Side-chain replacements in a minibinder against a histidine kinase

The target was a histidine kinase from the Terrabacteria group, possibly a single domain of it.

Target sequence: MMVQLLCSDKVCEKLKQELAKYQIEIEQDSDWVLVEKGYDLPEGKLSVVFDAMDYMNVIKLLVSGIREGTHYMDTLTGLTENKFVVFEPRDVVYLEAGPDGLMAFTKSGRYSIKETLQYYETLWAPKGFIRINKSQLVNLLHVKEIIPWFNSRYVLRTDNHAELEVSKMFSKKLRNTLNI

Starting binder sequence: SKKLYNIPRLLVYRNGKILGVELDPQEEKPSKEEVKEYGKDVKEPFKDKELPKEFFEALKKLEKEL

Structure prediction before any mutation:
């Protein structure tokens, strides 16, 4: 696997050292570009944007994808301000389907992501994600309070301070999952 | 000023632990039937647990305002 780096000298040195351990080659002309947050995205290439403080998460992604034939990818790429941002399922508070596609909401912001709500409902069910209404999938790890409401509904209060309604159709699954 | 109706909210942690009660002031007046059904909907999933007196006291106070 070959990657191009677009990052500060300090971060590039650290990435080169780690990538060499896993026989990942660095090329100046690759379809995959690892871009440090704050740099301009190269046109016509797939860019993976990362925070300098989290550069090891990019290494984990590349290594996991190479080494585990049955493993699901533990990271996903979101889009904000024409950048691809890499984050993990545990960072996601909830997903919301809207007219412009699927949005991931985290403590640090919101990001446009690929795939459907149904795709992640299936893929992330073992990670504690549950459908709560027609447009939202919530990560139960980020749910602080569960508030019973009128007409057999619930309101979920999250650690990013959102209040999310669980519609009547989905309330039984929520109760069964939480054993409440 | 417009009258607010204090709807009691039972706060439950995700593991089923009851944390307490808060009041949610609403401008829309609920019917007596809605409040009775609400109380039943809250009680049923937690029938094996002791619910806070504050919830039922607030529910009774709300019913008196209807």
């Amino acid at each position: 696997m070959m990657v191009q780096l677009l990052c500060s000298d300090k971060v590039c040195e650290k990435l080169k050292q780690e990538l060499a351990k896993y026989q990942i080659e660095i090329e100046q002309d690759s379809d995959w570009v690892l871009v440090e947050k704050g740099y301009d995205l190269p046109e016509g290439k797939l860019s993976v944007v990362f925070d300098a403080m989290d550069y090891m998460n990019v290494i984990k992604l590349l290594v996991s994808g190479i080494r585990e034939g049955t493993h699901y990818m533990d990271t996903l790429t979101g889009l904000t301000e024409n950048k691809f941002v890499v984050f993990e399922p545990r960072d996601v508070v909830y997903l919301e389907a809207g007219p412009d596609g699927l949005m991931a909401f985290t403590k640090s912001g919101r990001y446009s992501i690929k795939e459907t709500l149904q795709y992640y409902e299936t893929l992330w069910a073992p990670k504690g994600f549950i459908r709560i209404n027609k447009s939202q999938l919530v990560n139960l790890l980020h749910v602080k309070e569960i508030i019973p409401w009128f007409n057999s509904r619930y309101v979920l209060r999250t650690d990013n301070h959102a209040e999310l309604e669980v519609s009547k159709m989905f309330s039984k699954k929520l109760r069964n999952t939480l054993n409440i | 000023s417009k009258k607010l109706y204090n709807i009691p909210r039972l706060l439950v942690y995700r593991n089923g632990k009851i944390l307490g009660v808060e009041l949610d002031p609403q401008e829309e007046k609920p019917s007596k039937e809605e409040v009775k059904e609400y109380g039943k909907d809250v009680k049923e999933p937690f029938k094996d647990k002791e619910l806070p007196k504050e919830f039922f006291e607030a529910l009774k106070k709300l019913e008196k305002e209807l």

All structures and outcomes here came from comparing computer predictions, and none was measured.

Step 1 made the replacements L10Y+Y38W in the starting binder, which served as the first reference. L10, on the first strand, only grazed target I146, I147 and P148, while Y38, on the first helix, rested against target W149 and F150. The variant was predicted to bind worse. It could not be placed reliably on the target, so its contacts were unknown. Either larger ring may have crowded the interface.

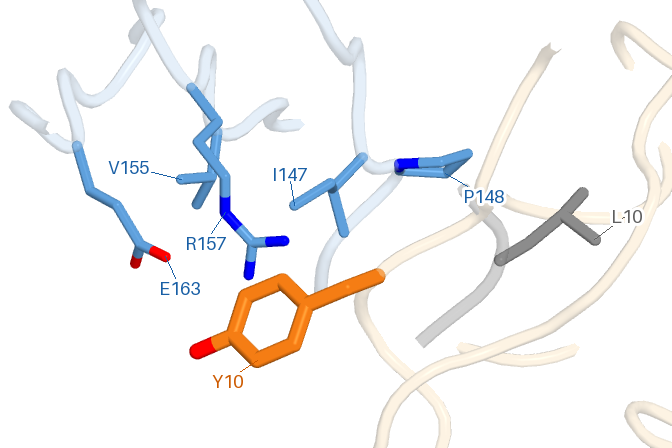
L10Y overlaid on the reference pose near target I147, P148 and V155, with the old side chain in gray, the new one in orange and target residues in blue. Throughout, dashed lines are the polar contacts of just the one model drawn; a bond that most other predictions lack is treated as absent in the text.

Step 2 tried K47S, at a binder loop lysine with no consistent target contact. Computed binding went down, and the binder's position became uncertain. The contacts did not explain this result.

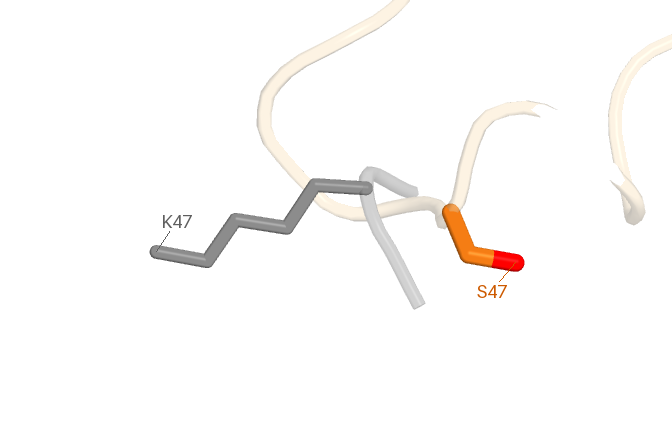
K47S overlaid on the reference pose, with no target residue near enough to be drawn.

Step 3 combined L19I+F46W. L19, on the second strand, brushed target E145, and F46, on the first helix, lay against target P148 and I180. The pair gave a poorer predicted binder with no dependable binding geometry. Tryptophan may have been too large for that patch, but the isoleucine could equally have been responsible.

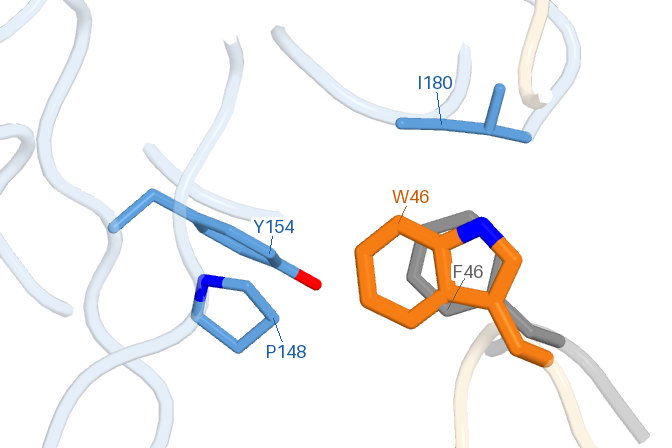
F46W beside target P148, Y154 and I180.

In step 4, I7Y changed a first-strand residue that leaned on target W149 and F150. By the model, this variant was less likely to bind. No clear arrangement emerged, but a compact aliphatic group may have fitted beside those rings more easily than a bulky phenol.

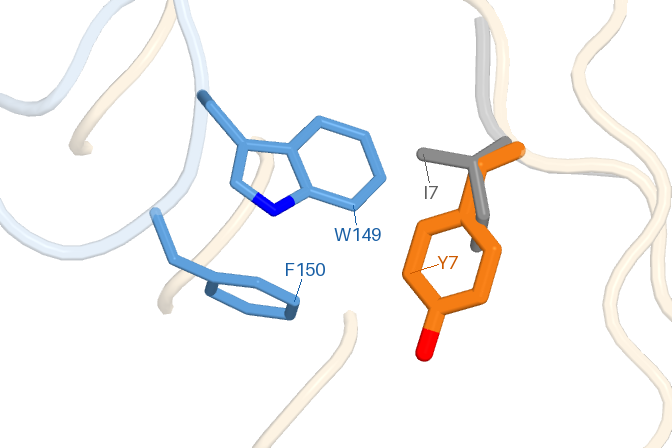
I7Y beside target W149 and F150.

Step 5 tested L19M alone, at the leucine that lightly touched target E145. Computed binding fell sharply, and the model could not settle on a placement. Methionine offered flexibility but no good hydrogen bond donor for the nearby carboxylate, although so faint a contact hardly accounted for the size of the drop.

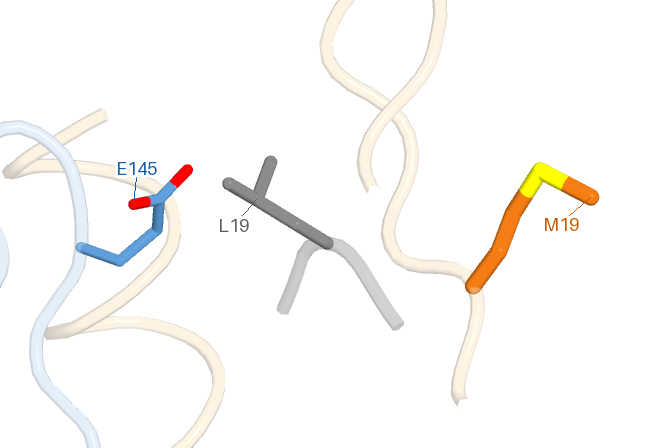
L19M overlaid on the reference pose near target E145.

Step 6 was R14Q+E22S. Binder R14, in a loop, hydrogen bonded to the backbone of target V143, and binder E22, on the second strand, formed a salt bridge with target R157. The combination was predicted to destabilize the complex, leaving its geometry in doubt. Serine could not keep the salt bridge and glutamine had less reach than arginine, so either could have contributed.

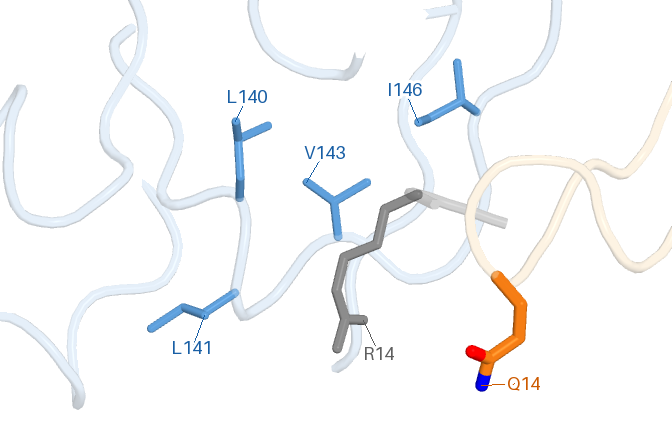
R14Q overlaid on the reference pose near target L140, L141, V143 and I146.

Step 7 paired L10R+E34S. L10 skimmed target I146 through P148, and E34, on the first helix, lay against target F150. The result was a poorer predicted binder, without a trustworthy structure. A positive charge may have been unwelcome beside that nonpolar stretch, or serine may have been too short to cover target F150.

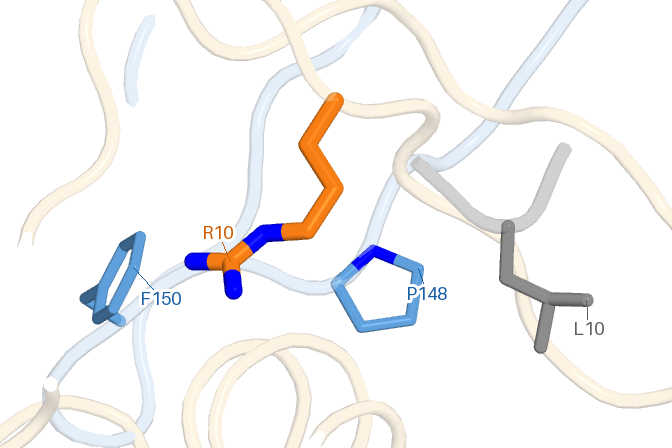
L10R overlaid on the reference pose near target P148 and F150.

Step 8 used R14E to reverse the charge of the loop residue that bonded to the backbone of target V143. Binding was predicted to worsen, and no new contacts could be assigned. Glutamate's side chain cannot donate a hydrogen bond to a backbone carbonyl. A preference for a long, positively charged donor would fit both this result and step 6.

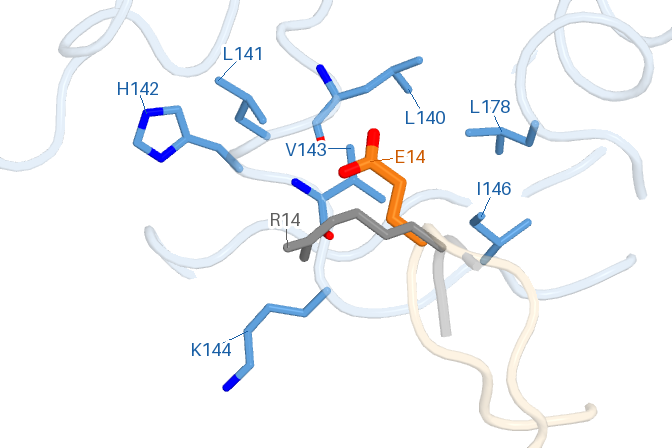
R14E overlaid on the reference pose near target L140, V143, K144 and L178.

Step 9 introduced L19Q at the second-strand leucine just within reach of target E145. This variant was predicted to bind far better and became the reference. Q19 settled against target E145, while binder R14 gained contact with target L178. Binder Y13 eased away from target K144, and binder E22 came near the like charge of target E163. A polar amide probably suited the acidic neighbor better than leucine, methionine or isoleucine did, although no hydrogen bond to it appeared.

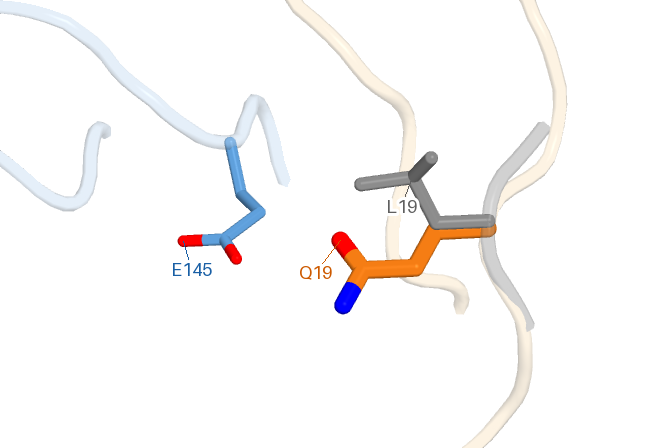
L19Q beside target E145.

Step 10 added Y13D+E34D to that reference. Loop residue Y13 only grazed target K144 and I146, and E34 rested on target F150. Computed binding went up, and both replacements were carried forward. Each aspartate kept its predecessor's contacts, while binder R14, Q19 and F46 lost their packing against target L178, E145 and P148, respectively. The contacts therefore did not explain the gain. A negative charge near target K144 might have helped, but no salt bridge appeared and neither replacement was tested alone.

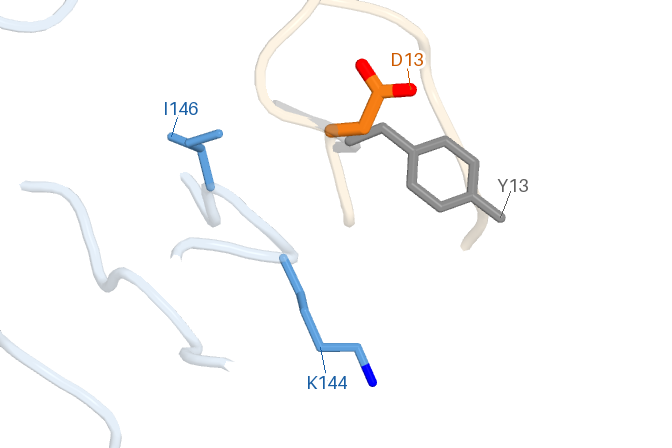
Y13D beside target K144 and I146.

Step 11 tried Y38R. In the reference, this helix tyrosine hydrogen bonded to the backbone of target P148 and nestled against target W149 and F150. The variant was a much poorer predicted binder. Yet arginine kept those same contacts. Binder L10 and V12 even gained packing against target P148 and I146, respectively, although binder I7 lost target W149. A rigid aromatic ring probably complemented this surface better than a flexible charged chain touching the same residues.

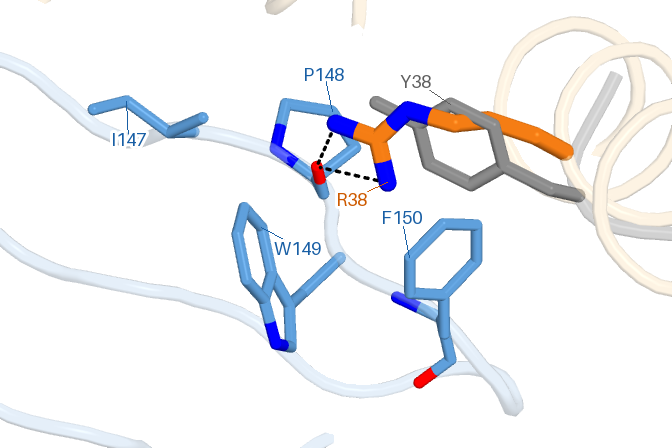
Y38R beside target I147, P148, W149 and F150.

Step 12, Y38G, removed the same side chain from its place against target P148, W149 and F150. The model rated the variant far less likely to bind and found no convincing placement for it. Loss of the ring and its hydroxyl was the likely cause, and glycine may also have loosened the helix.

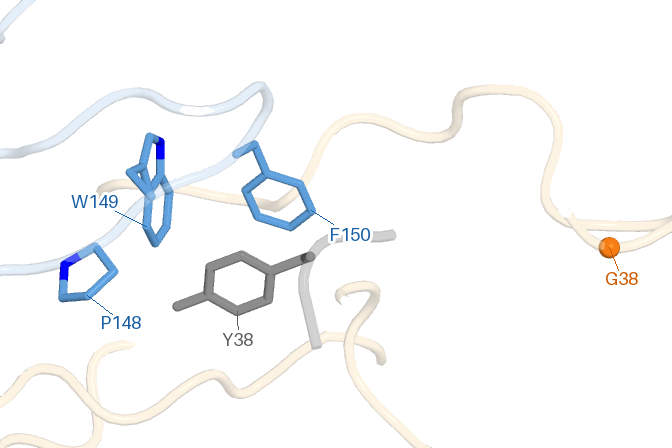
Y38G overlaid on the reference pose near target P148, W149 and F150.

Step 13 made I7V, trimming the strand residue that touched target W149 and F150. Predicted binding was essentially unchanged, so the reference kept isoleucine. Valine still reached both rings. Together with step 4, this suggested that a compact, branched side chain was sufficient here.

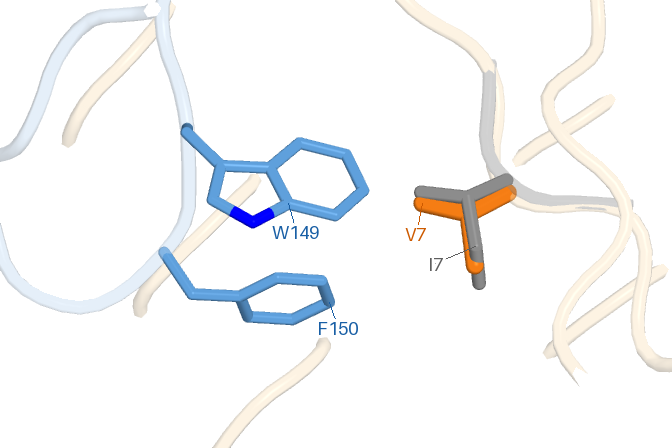
I7V beside target W149 and F150.

In step 14, P45D replaced a first-helix proline that had only glancing contact with target Y154. It was predicted to stabilize the complex and joined the reference. D45 hydrogen bonded to target Y154, and it also lay against target R175 and made a backbone hydrogen bond with it. Binder L10, L11 and V35 gained packing against target P148, E145 and F150, respectively. A short acidic group plausibly suited the neighboring hydroxyl and positive charge, and removing proline may have let the helix adjust.

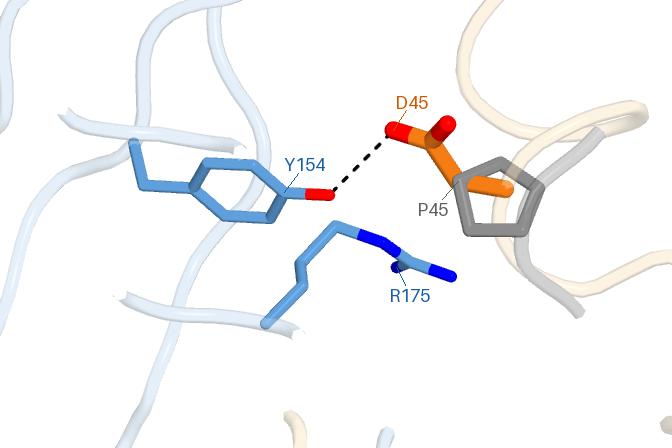
P45D beside target Y154 and R175.

Step 15 tested D24A+Y38A. D24, on the second strand, brushed target W149, while Y38 covered target P148, W149 and F150 and bonded to the proline's backbone. Computed binding dropped steeply. A24 had no lasting contact, and A38 reached only target F150. Binder V12 gained packing against target I146, and binder L11 lost target E145. The other results at position 38 made the missing tyrosine the likelier cause, though D24A could have contributed.

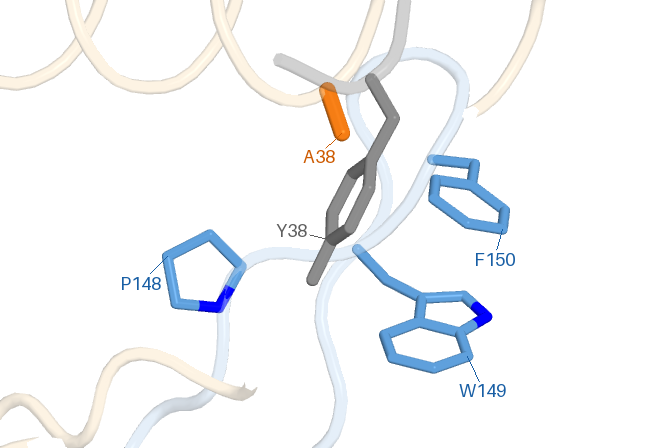
Y38A beside target P148, W149 and F150.

Step 16 combined G16I+D45Q. Loop residue G16 sat just within reach of target I180, and D45 engaged target Y154 and R175. The variant was predicted to bind far worse, and its position on the target was unresolved. Glutamine may have disrupted the aspartate's interactions, or isoleucine may have strained a turn that needed glycine.

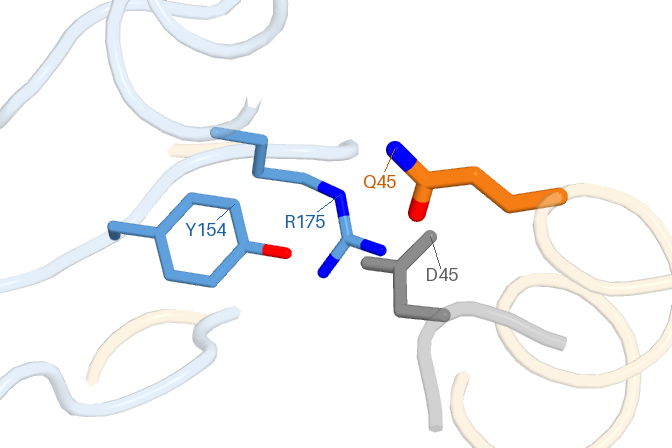
D45Q overlaid on the reference pose near target Y154 and R175.

The best design overall was the reference from step 14, carrying Y13D+L19Q+E34D+P45D. It was a far better predicted binder than the start, and its interface was modelled with confidence.

Final binder sequence: SKKLYNIPRLLVDRNGKIQGVELDPQEEKPSKEDVKEYGKDVKEDFKDKELPKEFFEALKKLEKEL

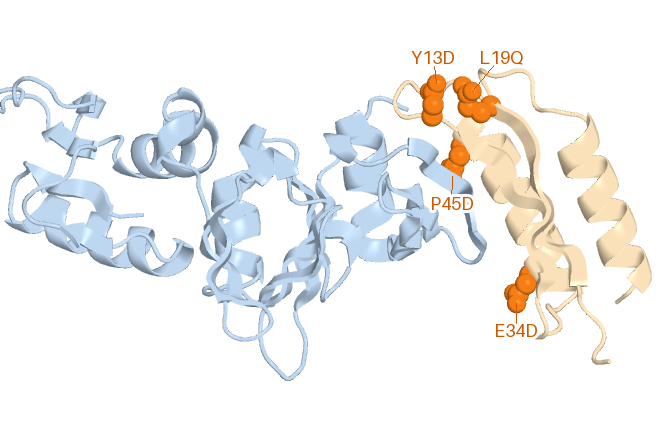
The whole final complex, with the target in pale blue, the binder in pale orange and the side chains that differ from the start as orange spheres.

The predictions favored a binder that paired a strand with the target, through backbone hydrogen bonding between binder V12 and target I146, and covered the nonpolar run from target I147 to F150. The clearest preference was for tyrosine at binder position 38, supported by isoleucine or valine at 7. Binder L10, L11, P30, D34, V35, V42 and F46 completed that packing.

Around this patch, the model favored polar side chains. Binder R14 bonded to the backbone of target L140 in the final complex, glutamine at 19 lay near target E145, and aspartate at 45 met target Y154 and R175. Binder R9 and E22 formed salt bridges with target E163 and R157, respectively, and the aspartates at 13 and 34 were supported only as a pair.

The predictions argued against arginine or glycine at binder position 38, tyrosine at 7, glutamate at 14, methionine at 19 and, for unclear reasons, serine at 47. Tryptophan or alanine at 38, larger residues at 10, 16 or 46, and loss of the acid at 22 or 45 were also disfavored, but only in combination with other replacements.